# A helical minibinder for archaeal Alba

Our target is Alba, a small DNA- and RNA-binding protein from Archaea. The site centers on one of its helices, with the end of a second helix and a nearby loop and strand around it.

Here is the target: MSSVRSDIIYIGKKPLMTYVTSAIIQLATLPIITIKARGQSMGVAIDVSQIVLRKTKPAFSIADIKIGSESLVSSDGRNRDVSTIDISIKRNTP

And here is our starting binder, 93 residues long: SSEELLESFLEMIKILEERKDKMLKNPKKKKIFLRTSAIVFDVMAENLDELDEDQKKKLRKAVKKFFKKVEKKVDPDNKDLKELKKEYERIQQ

In silico complex, binder last:
Amino acid sequence: MSSVRSDIIYIGKKPLMTYVTSAIIQLATLPIITIKARGQSMGVAIDVSQIVLRKTKPAFSIADIKIGSESLVSSDGRNRDVSTIDISIKRNTP
Amino acid sequence: SSEELLESFLEMIKILEERKDKMLKNPKKKKIFLRTSAIVFDVMAENLDELDEDQKKKLRKAVKKFFKKVEKKVDPDNKDLKELKKEYERIQQ
Repeated sequence: MSSVRSDIIYIGKKPLMTYVTSAIIQLATLPIITIKARGQSMGVAIDVSQIVLRKTKPAFSIADIKIGSESLVSSDGRNRDVSTIDISIKRNTP
Repeated sequence: SSEELLESFLEMIKILEERKDKMLKNPKKKKIFLRTSAIVFDVMAENLDELDEDQKKKLRKAVKKFFKKVEKKVDPDNKDLKELKKEYERIQQ
């Protein structure tokens, strides 16, 4: 299923290398992408970003890292705060 | 799961195939495309052990079909094609 925006990769429950290959392919045609994750997936987002940088060295670098919080309603109706991370990777200028 | 990994790798090949003709038309885009494909093949090669033998056969077949199409359109002496071929051979072995 295609994403609504190809410059954003949402970390879910797929294998780690799925996100790595997707990011590498998107960076072939886009100057910048953003990896987004929340809660337990934030470590995966960091891992994806570092593997991408290692595999593509020195073509790309981290452009920005934004850490935040979201308020979510759990299945029991209670509000839960969940940490979020947005990691942007950009093509280096020559 | 290994089936999810296979499906993801096959989808990545499909995306590369869809972009092939556009990217191979321009020397700068050709270089980027061949290098990107080589990196994707490297990731696949590094993760072959996660797949069972039937899954490996499916991946190898798709990779071969894609690589042969690229090989036909690129000068065999192109350095980036040679690197892609090296990664291709890692997957096939």

The binder lays its helices 1 and 2 against the target helix carrying M17 to T29, also reaching target P15, K55 and T56. Every structure here is modeled, and every effect on binding is a prediction, not a measurement. We compare each variant with the parent sequence, meaning the best design so far.

## The edges of the site

We begin with R19→M in binder helix 1. The arginine hydrogen-bonds to target Q26, T29 and the backbone of I25. When introduced into this binder, R19→M improves predicted binding. Methionine only grazes target I25, A28 and T29, while binder F9 picks up target M17. Perhaps the hydrogen bonds did not repay the cost of holding a flexible, charged side chain in place. We carry M19 forward.

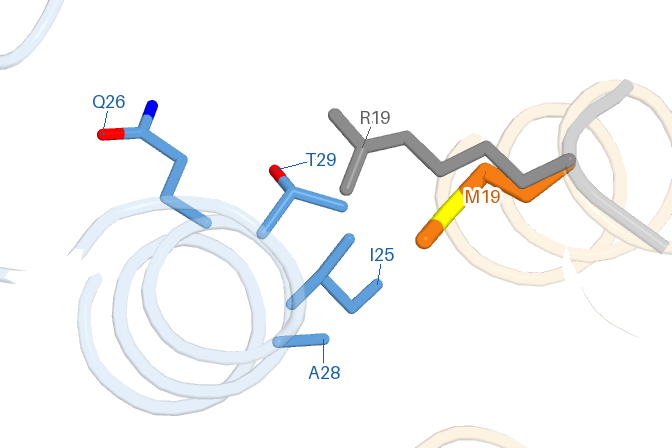
R19→M near target I25, Q26, A28 and T29, with the old side chain gray, the new one orange and target residues blue. Here and below, any dashes link polar atoms that lie close in one sampled model; the description keeps to bonds found in a majority of the models.

Next is M44→F in helix 2, where the methionine has no lasting contact with the target. This substitution is predicted to be neutral for binding. Phenylalanine finds no steady partner either, which probably explains it, although binder I15 now meets target V4. The parent sequence stays.

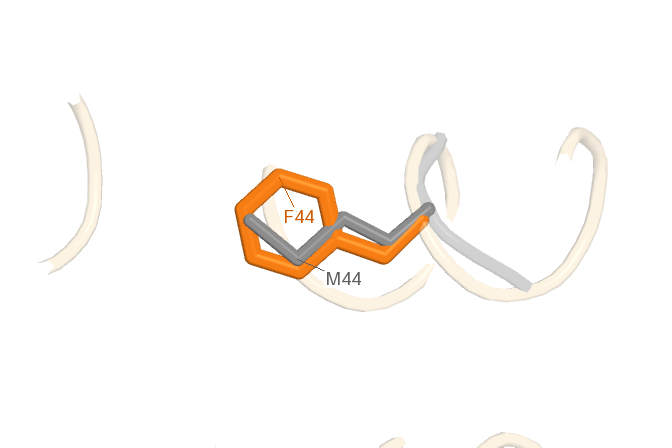
M44→F, with no target residue close enough to draw.

Farther along helix 2, D49→S replaces another residue without a steady target contact. This binder should bind about as avidly as the parent sequence. Serine also stays clear, and the contact between binder F9 and target M17 lapses at no apparent cost. We keep D49.

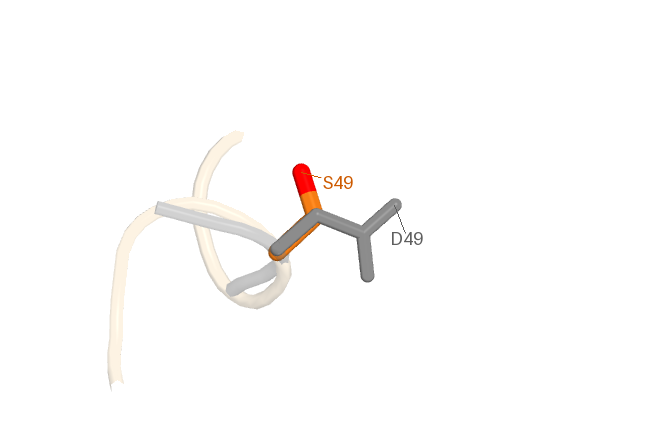
D49→S, with no target residue near enough to show.

## Along the target helix

Now consider I32→L, where the helix 2 isoleucine rests against target A28. Judged against the parent sequence, this variant's predicted hold is far looser. Leucine still touches A28, so the contacts do not explain the drop. The two residues are isomers, and the position may depend on where the side chain branches. I32 stays.

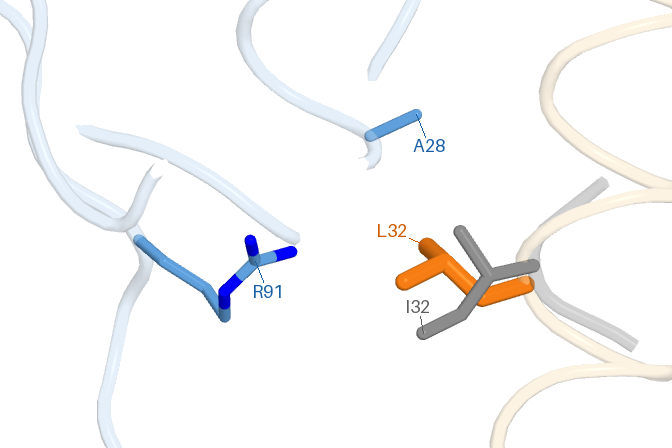
I32→L beside target A28 and R91.

Back in helix 1, L16→F changes a leucine that sits on target I25. For this binder, it is expected to hinder binding severely. The ring still reaches I25, but binder M12 loses target S22, binder I39 loses target T56, and binder V40 loses target I25. The extra bulk probably nudges both helices out of position, and we keep the leucine.

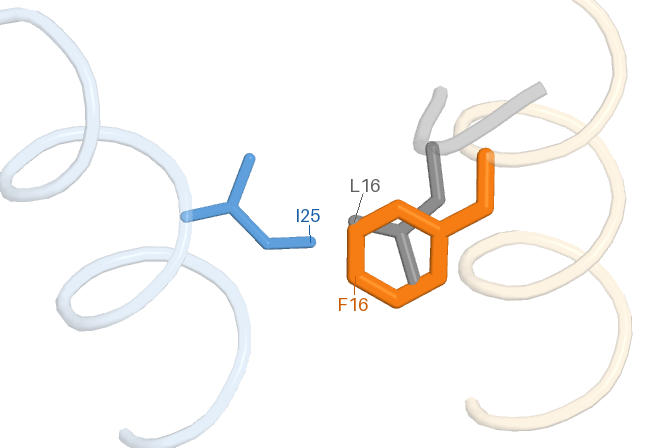
L16→F beside target I25.

Near the start of helix 1, E4→Q removes the charge from a residue lying against target P15. In the model, it has essentially no effect on binding. Glutamine keeps that contact, while binder F9 slips off target M17. Proline offers no charge to pair with, so the acid is probably dispensable. The parent sequence is unchanged.

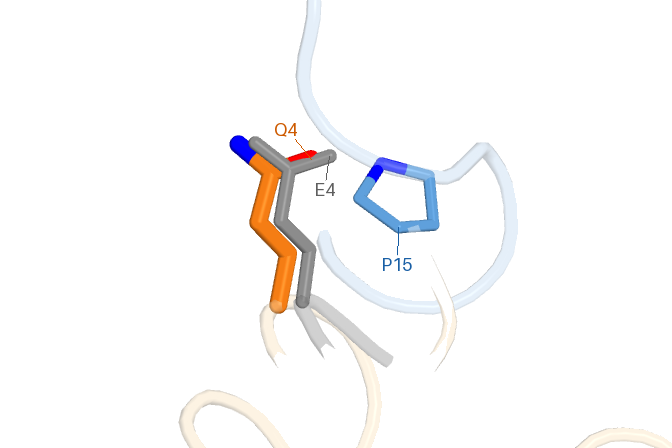
E4→Q beside target P15.

S8→P and V40→I come together. Binder S8 touches and hydrogen-bonds to target T18, and binder V40 leans on target I25. The pair is predicted to be strongly detrimental. Proline keeps the contact without the hydrogen bond, and isoleucine spreads across target T21, I24 and I25. Binder F9 and M12 lose target M17 and S22, respectively. Proline may distort helix 1, or isoleucine may crowd the interface; we cannot separate them, and we keep neither.

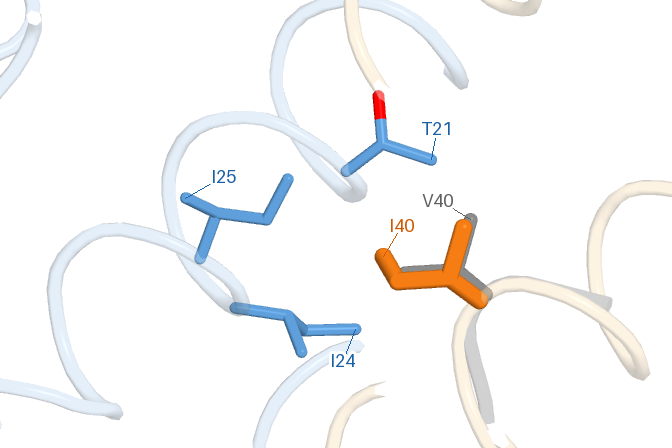
V40→I among target T21, I24 and I25.

Another pair, I39→A and N47→S, falls within helix 2. The isoleucine contacts target I24, K55 and T56, while the asparagine just brushes target M17. This binder should bind more avidly than the parent sequence. Alanine retains I24 and K55, and serine still grazes M17. Elsewhere, binder F9 gains target T21, binder I32 gains target R91, and binder V40 gains target I24, though binder M23 leaves target T29. A smaller residue at 39 may let the helix settle closer, but neither substitution is tested alone. Both join the parent sequence.

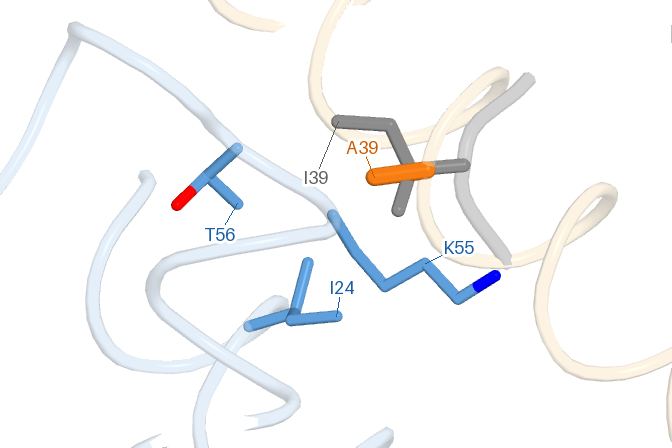
I39→A beside target I24, K55 and T56.

In this new background we revisit M44→F, the methionine still lacking a steady target contact. The variant's computed hold is neither firmer nor looser. The ring now skims target T21, apparently too lightly to matter, and M44 stays.

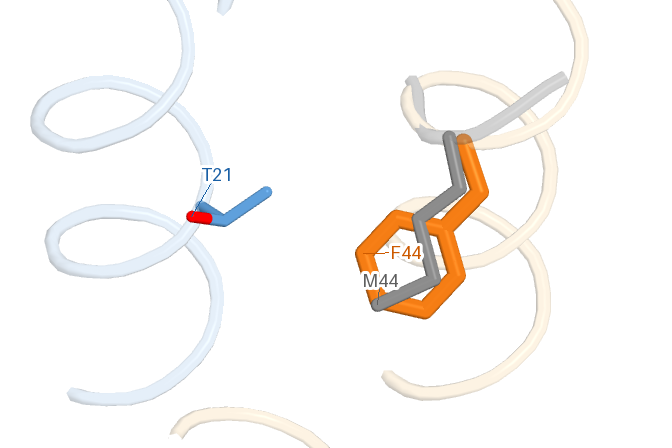
M44→F near target T21.

Now we combine I32→Y with V43→E. Binder I32 lies against target A28 and R91, and binder V43 against target M17, T21 and K55. Together they are predicted to hinder binding badly. The model cannot place the binder reliably, so we have no new contacts to read. Tyrosine could be too large, or glutamate could bury a charge in a largely nonpolar patch. Both are dropped.

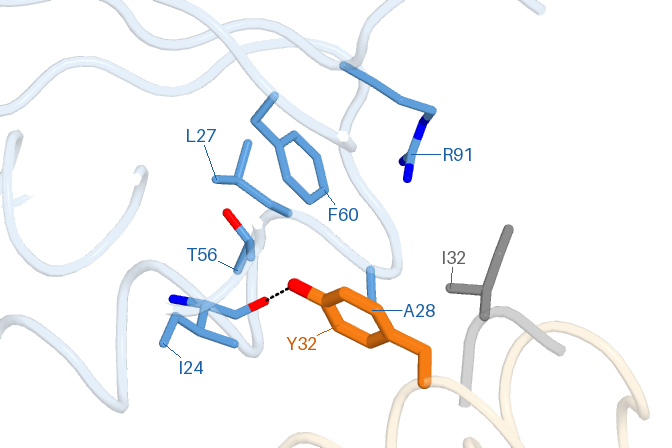
I32→Y among target I24, L27, A28, T56, F60 and R91.

Next come T36→W and V40→W, a turn apart on helix 2. The threonine touches target I24, I25 and A28, and the valine touches target I24 and I25. When introduced together, they greatly impair predicted binding. Again no trustworthy arrangement emerges. There is probably no room for both indole rings where the helices meet, though either alone is untested. The parent sequence stands.

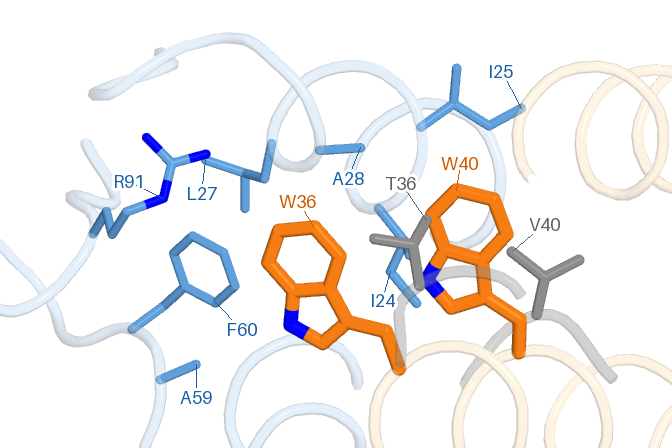
T36→W and V40→W with target I24, I25, L27, A28, A59, F60 and R91.

F9→Y adds a hydroxyl to a helix 1 ring that lies on target M17 and T21. Applied to this binder, it is predicted to be neutral. Tyrosine keeps the same partners, suggesting that the ring makes the contact and the hydroxyl is merely tolerated. We keep F9.

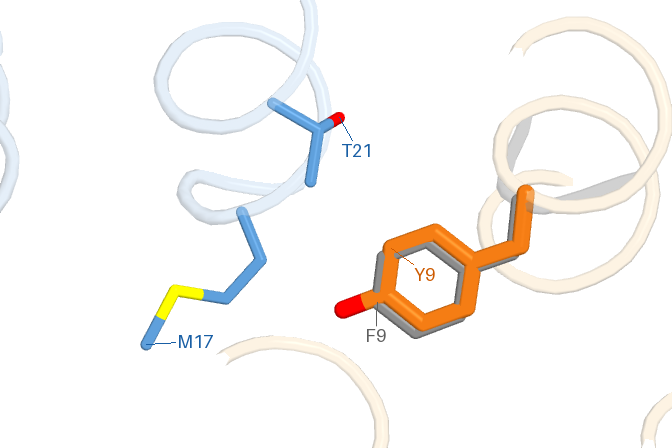
F9→Y beside target M17 and T21.

With L16→R we return to the leucine on target I25. This binder should bind less avidly than the parent sequence. Arginine still meets I25, but binder T36 loses that residue and gains target F60. Binder S8 loses its hydrogen bond to target T18, and binder F9 leaves target M17. As with phenylalanine, a larger side chain seems to disturb the surrounding fit. L16 stays.

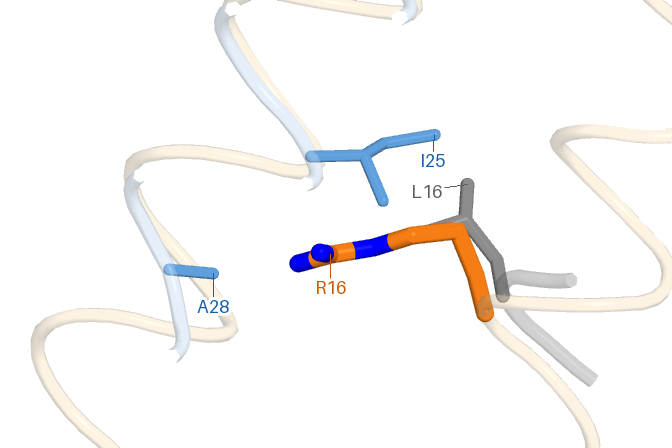
L16→R near target I25 and A28.

## Target K55 and the P15 loop

D42→Y replaces a helix 2 aspartate that rests against target K55 and forms a salt bridge with it. Judged against the parent sequence, the modeled hold is much looser. Tyrosine touches and hydrogen-bonds to the lysine, but the charge pairing is gone. Binder I32, A39 and V40 also lose target R91, K55 and I24, respectively. Lost charge and added bulk may both contribute, and we keep D42.

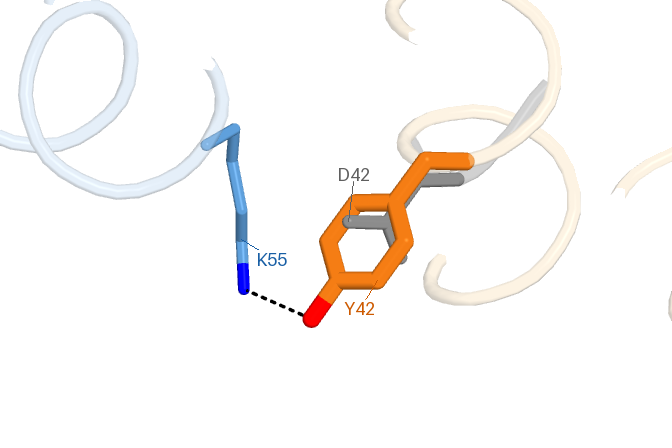
D42→Y beside target K55.

E4→D shortens the acidic side chain lying on target P15. For this binder, it is predicted to be binding-neutral. Aspartate keeps the contact, as glutamine did, so this position seems undemanding. The parent sequence remains.

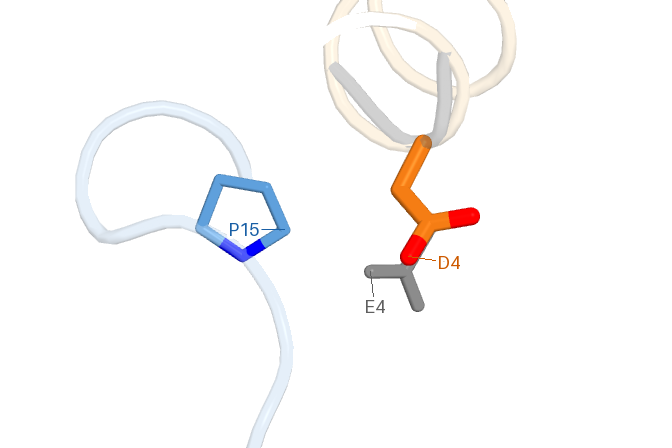
E4→D beside target P15.

L5→R and D42→K place positive charges on both binder helices. The leucine touches target P15, and the aspartate pairs with target K55. Introduced together, they sharply impair predicted binding. No dependable pose is found. Lysine at 42 would be expected to repel target K55, but arginine at 5 also replaces a nonpolar contact, so the blame cannot be assigned. Neither is kept.

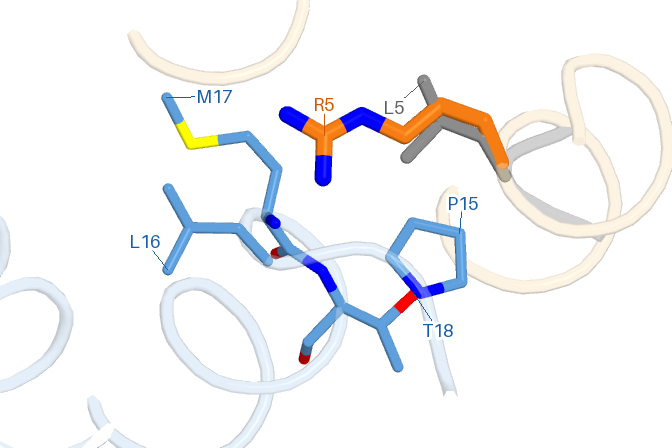
L5→R near target P15, L16, M17 and T18, with the variant laid onto the earlier design's pose.

Then we have S1→F with D42→E. The serine, in the binder's N-terminal loop, hardly reaches target P15, while the aspartate holds its salt bridge to target K55. This pair is predicted to be detrimental. Phenylalanine settles on target K14 and P15, binder E4 also reaches K14, and glutamate preserves the salt bridge, yet binder I32 loses target R91. The longer acid might shift helix 2, or the ring might pull the binder toward the target loop. We keep neither.

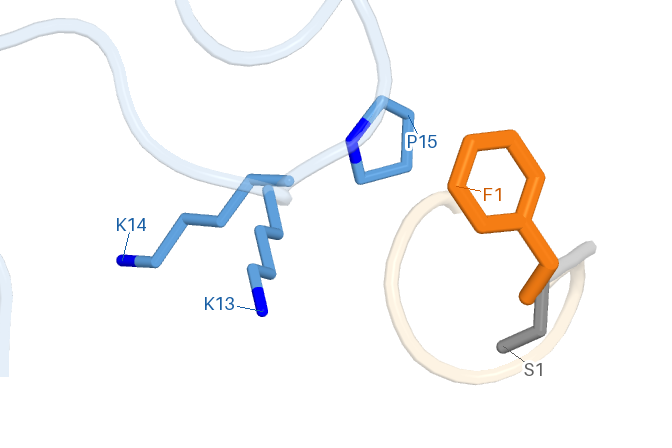
S1→F near target K13, K14 and P15.

## Helix 1 opposite target T21 to A28

M12→D puts an acid in place of a methionine spanning target T21, S22 and I25. This binder should bind more avidly than the parent sequence. Aspartate hydrogen-bonds to T21 and still touches I25, though the contact with S22 goes. Binder S8 loses its hydrogen bond to target T18, and binder F9 leaves target M17. A short hydrogen-bond acceptor plausibly suits this hydroxyl-rich stretch of the target better than a long, nonpolar chain. We carry D12 forward.

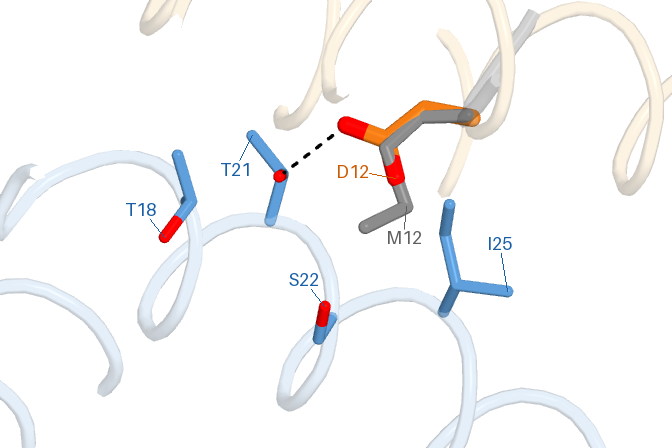
M12→D among target T18, T21, S22 and I25.

M23→R changes a helix 1 methionine that now rests on target A28. The variant's predicted hold is about as firm as that of the parent sequence. Arginine hydrogen-bonds to the backbone of A28, apparently an even trade for the nonpolar contact. M23 stays.

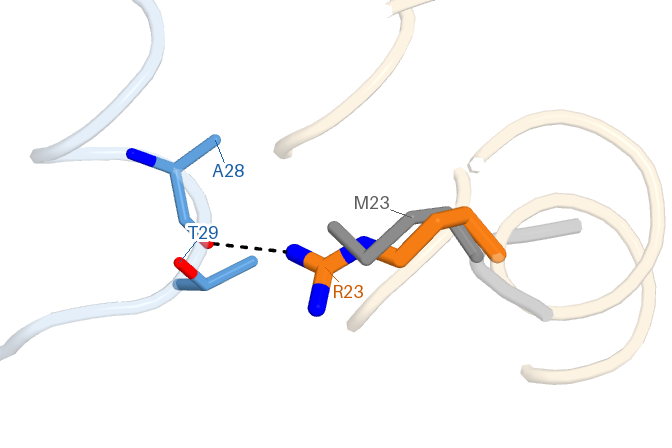
M23→R near target A28 and T29.

## The whole interface

The best design carries M12→D, R19→M, I39→A and N47→S. It is predicted to bind far better than the starting binder, with a confidently modeled interface.

Its sequence is: SSEELLESFLEDIKILEEMKDKMLKNPKKKKIFLRTSAAVFDVMAESLDELDEDQKKKLRKAVKKFFKKVEKKVDPDNKDLKELKKEYERIQQ

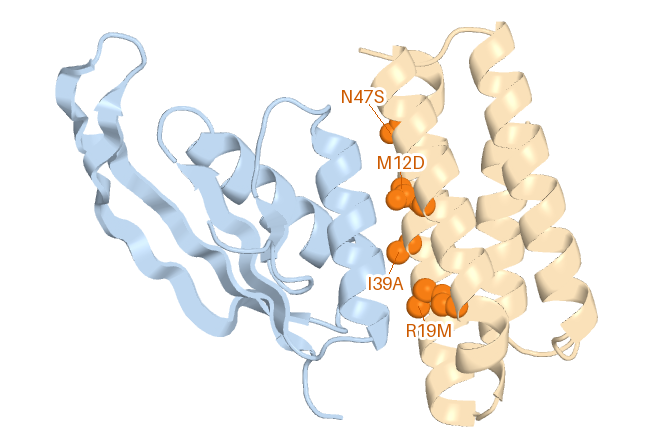
The final complex, with the target pale blue, the binder pale orange and side chains that differ from the start as orange spheres.

So what does Alba want from a binder? Over target T21, I24, I25 and A28, the predictions favor a close fit of modest, mostly nonpolar side chains: binder L16, I32, T36, A39, V40 and V43. Leucine is preferred at 16 and isoleucine at 32, where even an isomer is costly. Alanine at 39 is favored in company with serine at 47.

The favored polar contacts are specific. Binder D12 hydrogen-bonds to target T21, and binder D42 and E46 form salt bridges with target K55. Aspartate is the safest choice at 42, although only tyrosine is tested there alone. At binder position 19, methionine is preferred over a hydrogen-bonding arginine, and position 9 accepts phenylalanine or tyrosine. Binder positions 4, 23, 44 and 49 tolerate the substitutions tried.

The predictions argue against larger residues at binder positions 16 and 32. With less certainty, because these substitutions come in pairs, they also discourage tryptophans at 36 and 40, proline at 8, an acid at 43, and positive charges at 5 and 42.